A valine on a beta strand sits at the center of this binding site, with nanobody loops gathered around it. It belongs to the target, a fibronectin type-III domain-containing protein from Phaeodactylum tricornutum. Every structure and outcome here is computed, and none has been measured.

Target sequence: MSVPKAPTLNFIEASETTIVVEFDPSSDAGVSYILQWKDHSQPWSAASTKTIRASSGKTKAEAEPLEPGTTYCVRLMVRDASGQDGEPSPQLVLDTEQVGCTPKADKACCILL

Starting nanobody: QVQLVESGGGLVQAGDSLRVSCAGSGFTFSRYALGWFRQAPGKEREFVASIISRHYIYYADSVRGRFTISRDNAESMMYLQMNSLKPEDTAVYYCAATSSFLSGLTEVSDFDYWGQGTQVTVSS

Co-folded model of the target and the binder:
């Protein structure tokens, strides 16, 4: 009767411009999964979105393109067949990698938060 | 196999600074959120600080402004810089890790992996 609860996201990996997360899709027919992400400092109303095609098992979703060295909030929404959105998943707070640090010379840009 | 090893504990006087370190091995360090907890004799393990991401860092009220958590993913190290130490800071300090990146990771139950601890003693 109500929209299914959004699955919890798990962090898989990040690059300078991407974040990959994973979830277990629900068995409910006709639902859509919508990945949402935003810069940590922005409201969710400004978030980017992407519709994710679920597989029969664990499903990966990729937020792109992102800025390097930046903290993003990432969450998942479920939309039922009637177009109604459920409660979002708990957000993850994830960093992209910093751009192009050379290990020998630019120690400060590759380390410590 | 996730392993965490703390170091850098010792005996210091009130008002001194000390840095404790946590070395991670057997896993990809950047895939884990990290924290520091401490346990004084006869007390429960309590939250000190956690670092989930660059802009999501948490501190217990008792240490805010005195302690700074940081991490170096390239070296698989986490640090706790402890300034203006008080006798009340005397405890075994534990590093902790979890693959969860939820905001607000501040409870013992939020963390899956633990080091063996390093003793910090602050004399008056």
């Amino acid at each position: 009767m109500s929209v299914p609860k959004a699955p919890t996201l798990n962090f898989i990996e990040a690059s300078e411009t991407t974040i990959v997360v994973e979830f277990d899709p629900s068995s409910d027919a006709g639902v859509s999964y919508i990945l949402q992400w935003k810069d940590h400092s922005q409201p969710w109303s400004a978030a980017s979105t992407k519709t994710i095609r679920a597989s029969s098992g664990k499903t990966k979703a990729e937020a792109e393109p992102l800025e390097p060295g930046t903290t993003y909030c990432v969450r998942l929404m479920v939309r039922d067949a009637s177009g109604q959105d459920g409660e979002p998943s708990p957000q993850l707070v994830l960093d992209t990698e910093q751009v192009g640090c050379t290990p020998k010379a630019d120690k400060a840009c590759c380390i410590l938060l | 196999q996730v392993q965490l090893v703390e170091s850098g504990g010792g005996l210091v006087q009130a008002g001194d600074s000390l840095r404790v370190s946590c070395a991670g091995s057997g896993f990809t360090f950047s895939r884990y959120a990290l924290g520091w907890f401490r346990q004084a004799p006869g007390k429960e393990r309590e939250f000190v600080a956690s670092i989930i991401s660059r802009h999501y860092i948490y501190y217990a009220d008792s240490v805010r402004g005195r302690f700074t958590i940081s991490r170096d993913n390239a070296e698989s190290m986490m640090y706790l810089q402890m300034n203006s130490l008080k006798p009340e800071d005397t405890a075994v300090y534990y590093c902790a890790a979890t693959s969860s990146f939820l905001s607000g990771l501040t409870e013992v139950s939020d963390f899956d992996y633990w080091g063996q601890g390093t003793q910090v003693t602050v004399s008056s």

Numbering runs sequentially along each chain, without an antibody scheme. That valine, Val93, meets the binder's Ile52, Ser53 and Tyr56 in CDR2 and pairs backbones with Phe101 in CDR3. Mutations are always in the binder, and each variant is compared with the best design so far, the parent sequence.

## Variant 1

Arg54Gln + Leu102Phe comes out far behind in the prediction. In the parent sequence, Arg54 touches the target's Gly69 and Leu113 and hydrogen-bonds through its backbone to Asp95, while Leu102 rests against Pro90 and Leu92. The variant cannot be placed reliably, and either mutation could be responsible.

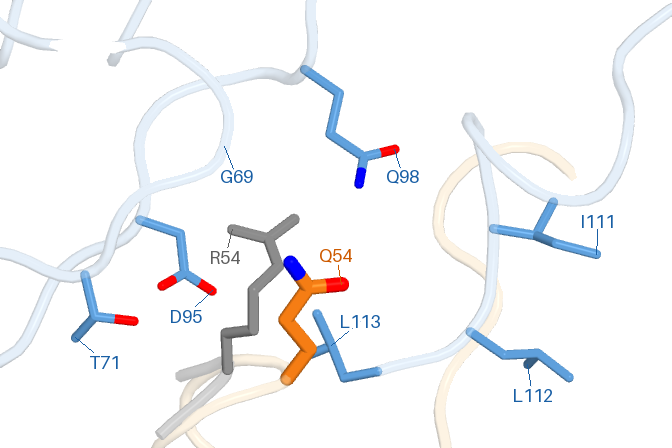
Arg54Gln overlaid on the parent's pose near target Gly69, Asp95 and Leu113, with the old side chain gray, the new one orange and target residues blue. These views use one predicted model apiece and draw its polar contacts as dashes; the text counts only contacts that most of the models share.

## Variant 2

Ser30Arg + His55Glu ranks higher and becomes the parent sequence. Arg30, in CDR1, grazes the target's Glu97 as well as Phe11. Glu55 keeps the contacts with His40 and Thr71 and the backbone hydrogen bond to Thr71, but loses histidine's side-chain bond. Elsewhere, binder Ile57 and Arg71 reach target Leu113 and Leu112, so the gain has no single clear source.

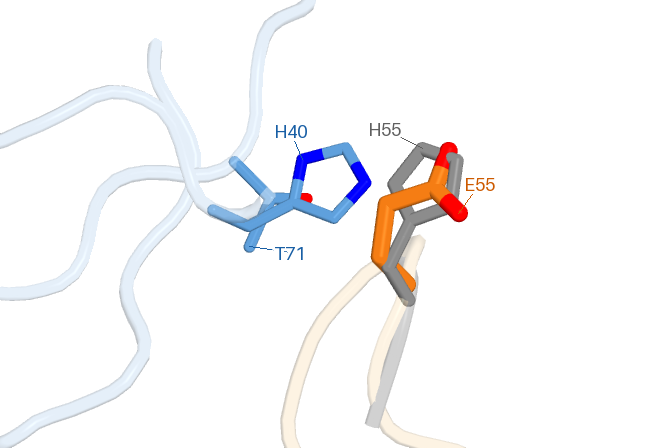
His55Glu beside target His40 and Thr71.

## Variant 3

Arg31Phe + Phe101Trp is predicted to be very harmful, leaving no dependable binding mode. Phenylalanine cannot make Arg31's hydrogen bond to the backbone of target Ile12. Phe101 lies against the target's Phe11, Leu92 and Leu94, a hydrophobic patch where tryptophan may be too bulky.

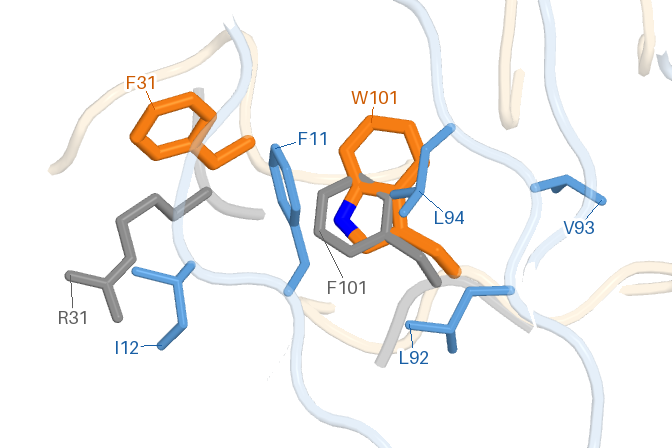
Arg31Phe + Phe101Trp with target Phe11, Ile12, Leu92 and Leu94.

## Variant 4

Tyr56Phe + Ser103Pro + Gly104Glu comes out ahead in the prediction and is carried forward. Phe56 retains tyrosine's contacts with target His40, Thr71 and Val93, suggesting the hydroxyl is dispensable. Pro103 adds Gln91 to serine's contact with Val93 and may stiffen CDR3. Position 104 makes no lasting contact either way. Binder Asp72 and Leu102 lose touch with Ile111 and Pro90, evidently an affordable cost.

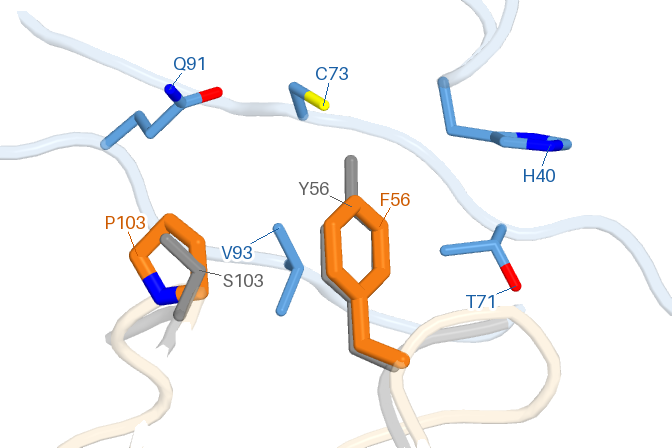
Tyr56Phe + Ser103Pro against target His40, Thr71, Gln91 and Val93.

## Variant 5

Arg54Glu + Phe56Leu ranks far lower, with no trustworthy pose. Glutamate puts a negative charge near the target's Asp95, and leucine removes the flat ring covering Thr71 and Val93. Both are plausible costs.

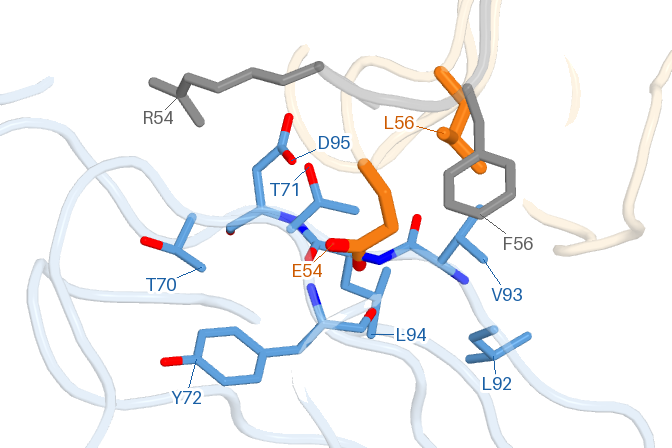
Arg54Glu + Phe56Leu overlaid on the parent's pose near target Thr71, Val93 and Asp95.

## Variant 6

Arg31Ile + Arg54Lys + Phe101Gly is expected to be a much weaker binder, and its position on the target is uncertain. Lysine preserves the charge at 54, but isoleucine cannot form Arg31's bond to target Ile12. Glycine strips away the whole ring covering Phe11, Leu92 and Leu94, probably the most drastic change.

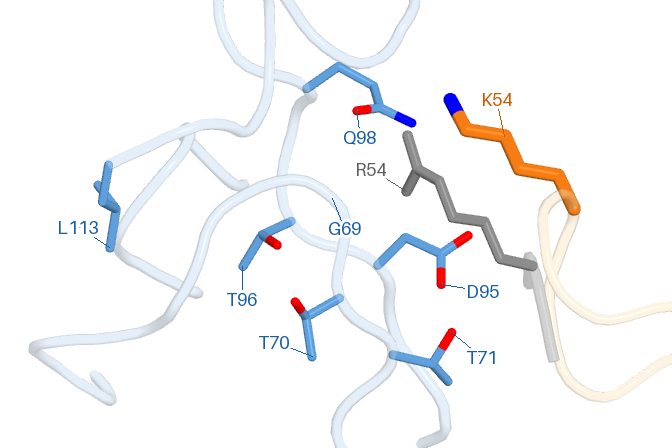
Arg54Lys near target Gly69, Asp95 and Leu113.

## Variant 7

With Ser53Thr + Phe101Tyr, the design falls far behind in the prediction and finds no convincing pose. Ser53 lightly brushes the target's Thr71 and the strand from Val93 to Asp95, where an added methyl may not fit. Tyr101 would bring a hydroxyl to a hydrophobic patch. Even conservative changes can be costly together.

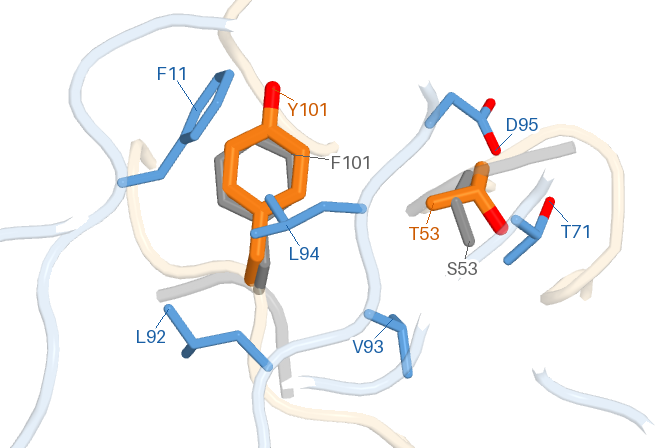
Ser53Thr + Phe101Tyr by target Phe11, Thr71 and Leu92 through Asp95.

## Variant 8

Tyr58Asn + Ser99Pro + Ser100Arg is predicted to be helpful and gives the next parent sequence. None of these CDR2 and CDR3 positions holds a steady target contact before or after. Binder Arg31 and Phe101 even lose some packing, against Ile12 and Leu92 respectively. Contacts do not explain the gain, though proline might help shape CDR3.

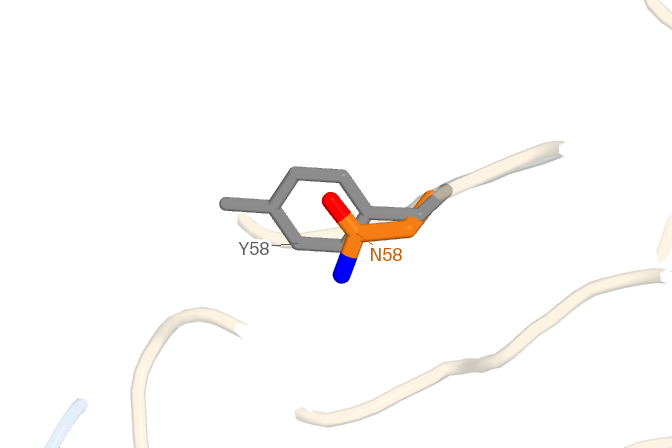
Tyr58Asn, with no target residue close enough to draw.

## Variant 9

Arg54Ser + Phe56Ser ranks far lower and cannot be docked with confidence. In the current parent, Arg54 forms a salt bridge with target Asp95, and Phe56 covers His40, Thr71, Cys73 and Val93. Two small serines would supply neither the charge nor the surface.

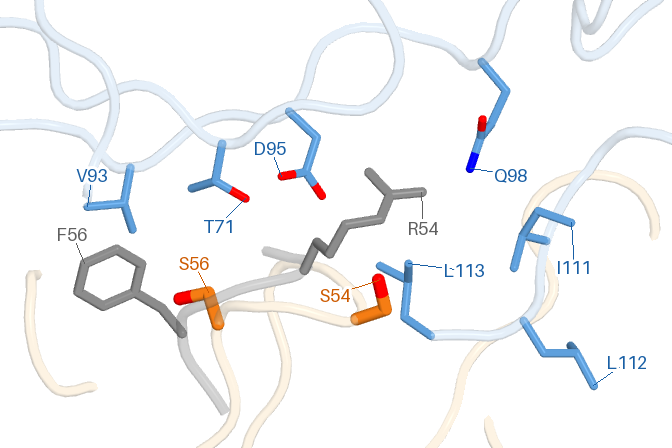
Arg54Ser + Phe56Ser overlaid on the parent's pose near target Thr71, Val93 and Asp95.

## Variant 10

The prediction puts Ser53Asp + Arg54Lys + Phe56Asp far behind, without a settled pose. Ser53 hydrogen-bonds to the backbone of target Val93, and Phe56 covers that valine's side chain. Although lysine keeps the charge at 54, burying two carboxylates here is probably expensive.

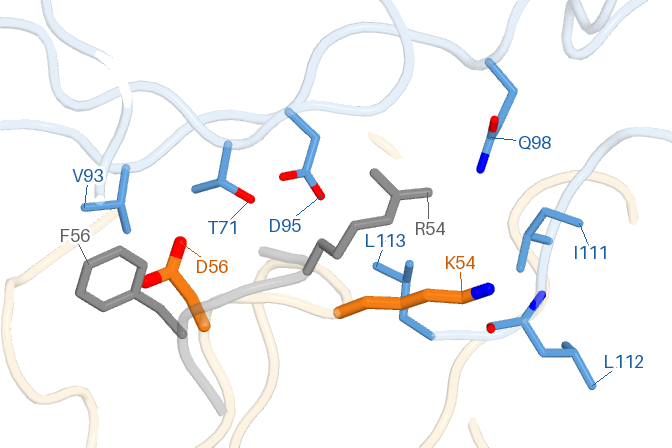
Arg54Lys + Phe56Asp overlaid on the parent's pose near target Thr71, Val93 and Asp95.

## Variant 11

Arg54Lys + Glu55Gln is predicted to be harmless, and the parent sequence stays. Lys54 loses the salt bridge but keeps the backbone bond to target Asp95, touches Leu113 and hydrogen-bonds to Gly69's backbone. Gln55 preserves glutamate's contacts and adds a hydrogen bond to His40. This suggests that lysine's companion mutations caused the trouble in variants 6 and 10.

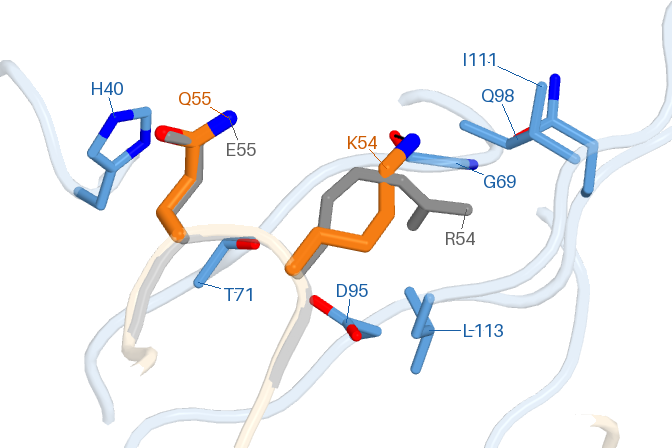
Arg54Lys + Glu55Gln with target His40, Gly69, Thr71 and Asp95.

## Variant 12

Arg30Leu + Arg54Asn + Pro103Trp is expected to bind far more weakly, and no reliable pose emerges. Arg30 only skims the target. Likelier causes are the short, neutral asparagine beside target Asp95 and the large tryptophan where proline fits against Gln91 and Val93.

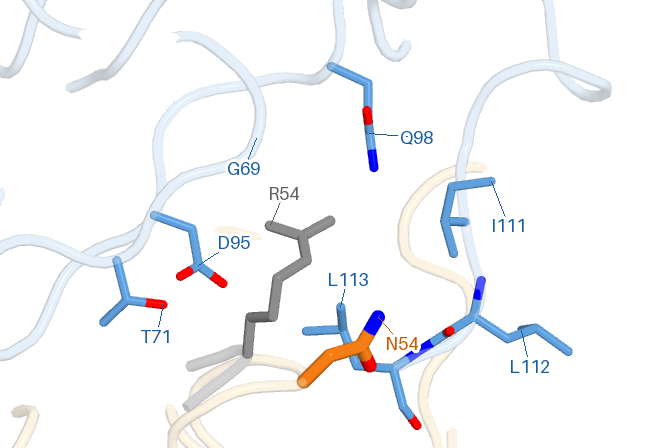
Arg54Asn overlaid on the parent's pose near target Gly69 and Asp95.

## Variant 13

Ser53His + Arg54Pro ranks far lower, again with uncertain placement. Histidine may crowd the spot where serine bonds to target Val93. Proline lacks both arginine's charge and an amide hydrogen, and could distort the backbone that pairs with Asp95.

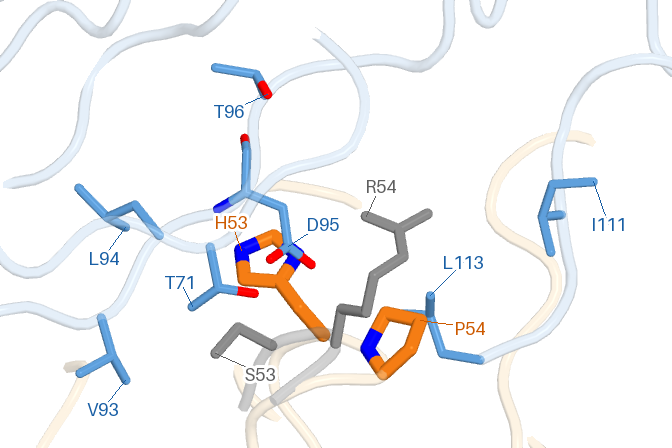
Ser53His + Arg54Pro overlaid on the parent's pose near target Val93, Leu94 and Asp95.

## Variant 14

Arg54Leu + Glu55Leu comes out behind in the prediction, though the pose survives. Leu54 keeps the backbone bond to target Asp95 but loses the salt bridge and the Gly69 contact. Leu55 still touches His40 and Thr71, with no hydrogen bond. New packing by binder Arg31 on Ile12 and Ser53 on Val93 apparently cannot offset the lost polar interactions.

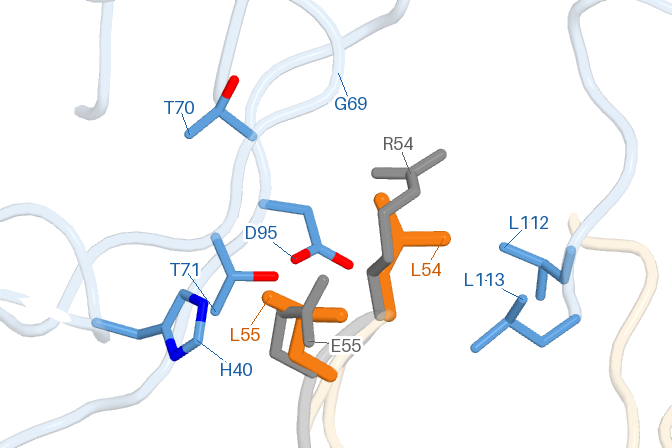
Arg54Leu + Glu55Leu with target His40, Gly69, Thr71 and Asp95.

## Variant 15

Arg30Ser + Ile52Val + Glu55His ranks level with the parent sequence, which is kept. Ser30 no longer reaches target Glu97, Val52 still meets Val93, and His55 bonds to Thr71 through its side chain instead of its backbone. Both mutations of variant 2 are undone here, so their benefit may depend on context.

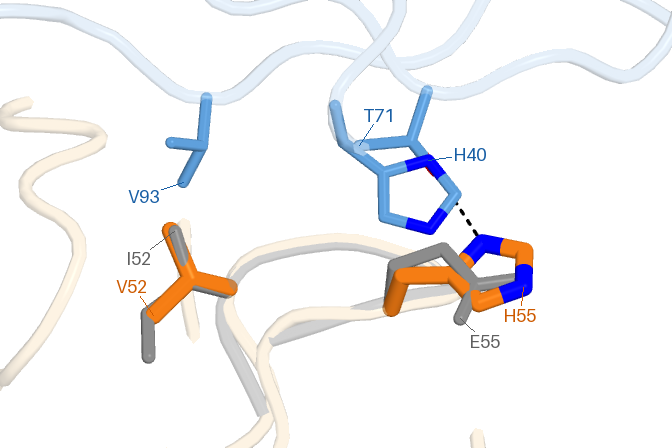
Ile52Val + Glu55His beside target His40, Thr71 and Val93.

## Variant 16

Arg31Glu + Ile52Val makes little predicted difference and is not adopted. Glu31 gives up the hydrogen bond to target Ile12 and just brushes it and Phe11, while Val52 maintains the Val93 contact. Tolerance of this charge reversal points toward Phe101 as the sensitive position in variants 3 and 6.

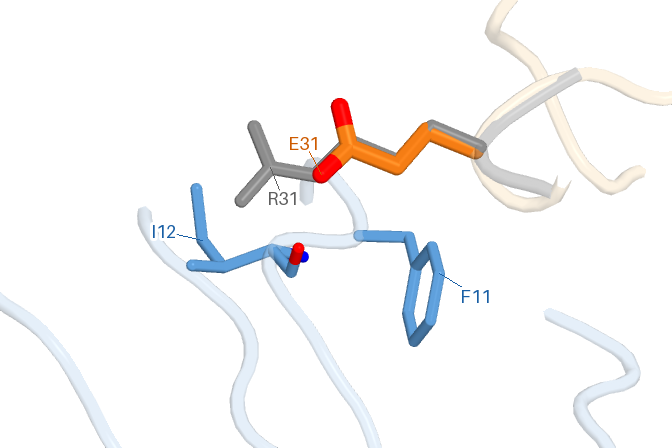
Arg31Glu near target Phe11 and Ile12.

## The resulting design

The best design is variant 8, which also carries the mutations of variants 2 and 4. It ranks far above the start, with a confidently predicted interface.

Final nanobody: QVQLVESGGGLVQAGDSLRVSCAGSGFTFRRYALGWFRQAPGKEREFVASIISREFINYADSVRGRFTISRDNAESMMYLQMNSLKPEDTAVYYCAATPRFLPELTEVSDFDYWGQGTQVTVSS

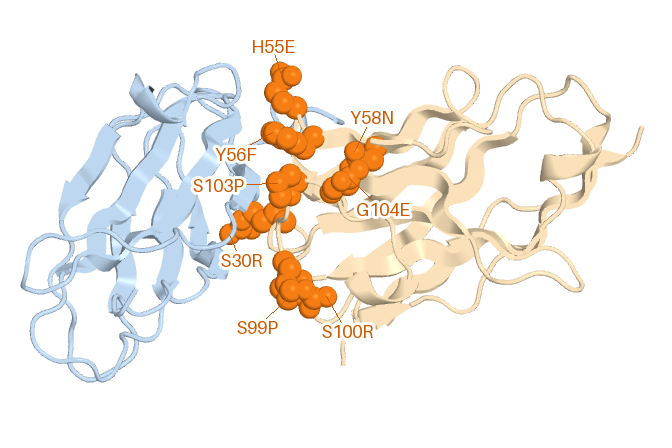
The final complex, with the target pale blue, the binder pale orange and side chains that differ from the start as orange spheres.

## What the target wants

The predictions favor a binder that hydrogen-bonds along the target's Val93 to Asp95 strand and covers the hydrophobic surface beside it. They favor phenylalanine at binder position 101 against Phe11 and Leu94, an aromatic ring at 56 over Thr71 and Val93, and a small serine at 53. Position 54 does best with a long, positive side chain near Asp95, and 55 with a polar residue by His40 and Thr71. Isoleucine or valine suits 52, and proline fits at 103. Positions 30 and 31 appear more forgiving.

The predictions argue against replacing Phe101, enlarging Ser53, removing the ring at 56, or making 54 neutral or acidic. Because every variant combines mutations, each of these preferences remains an inference.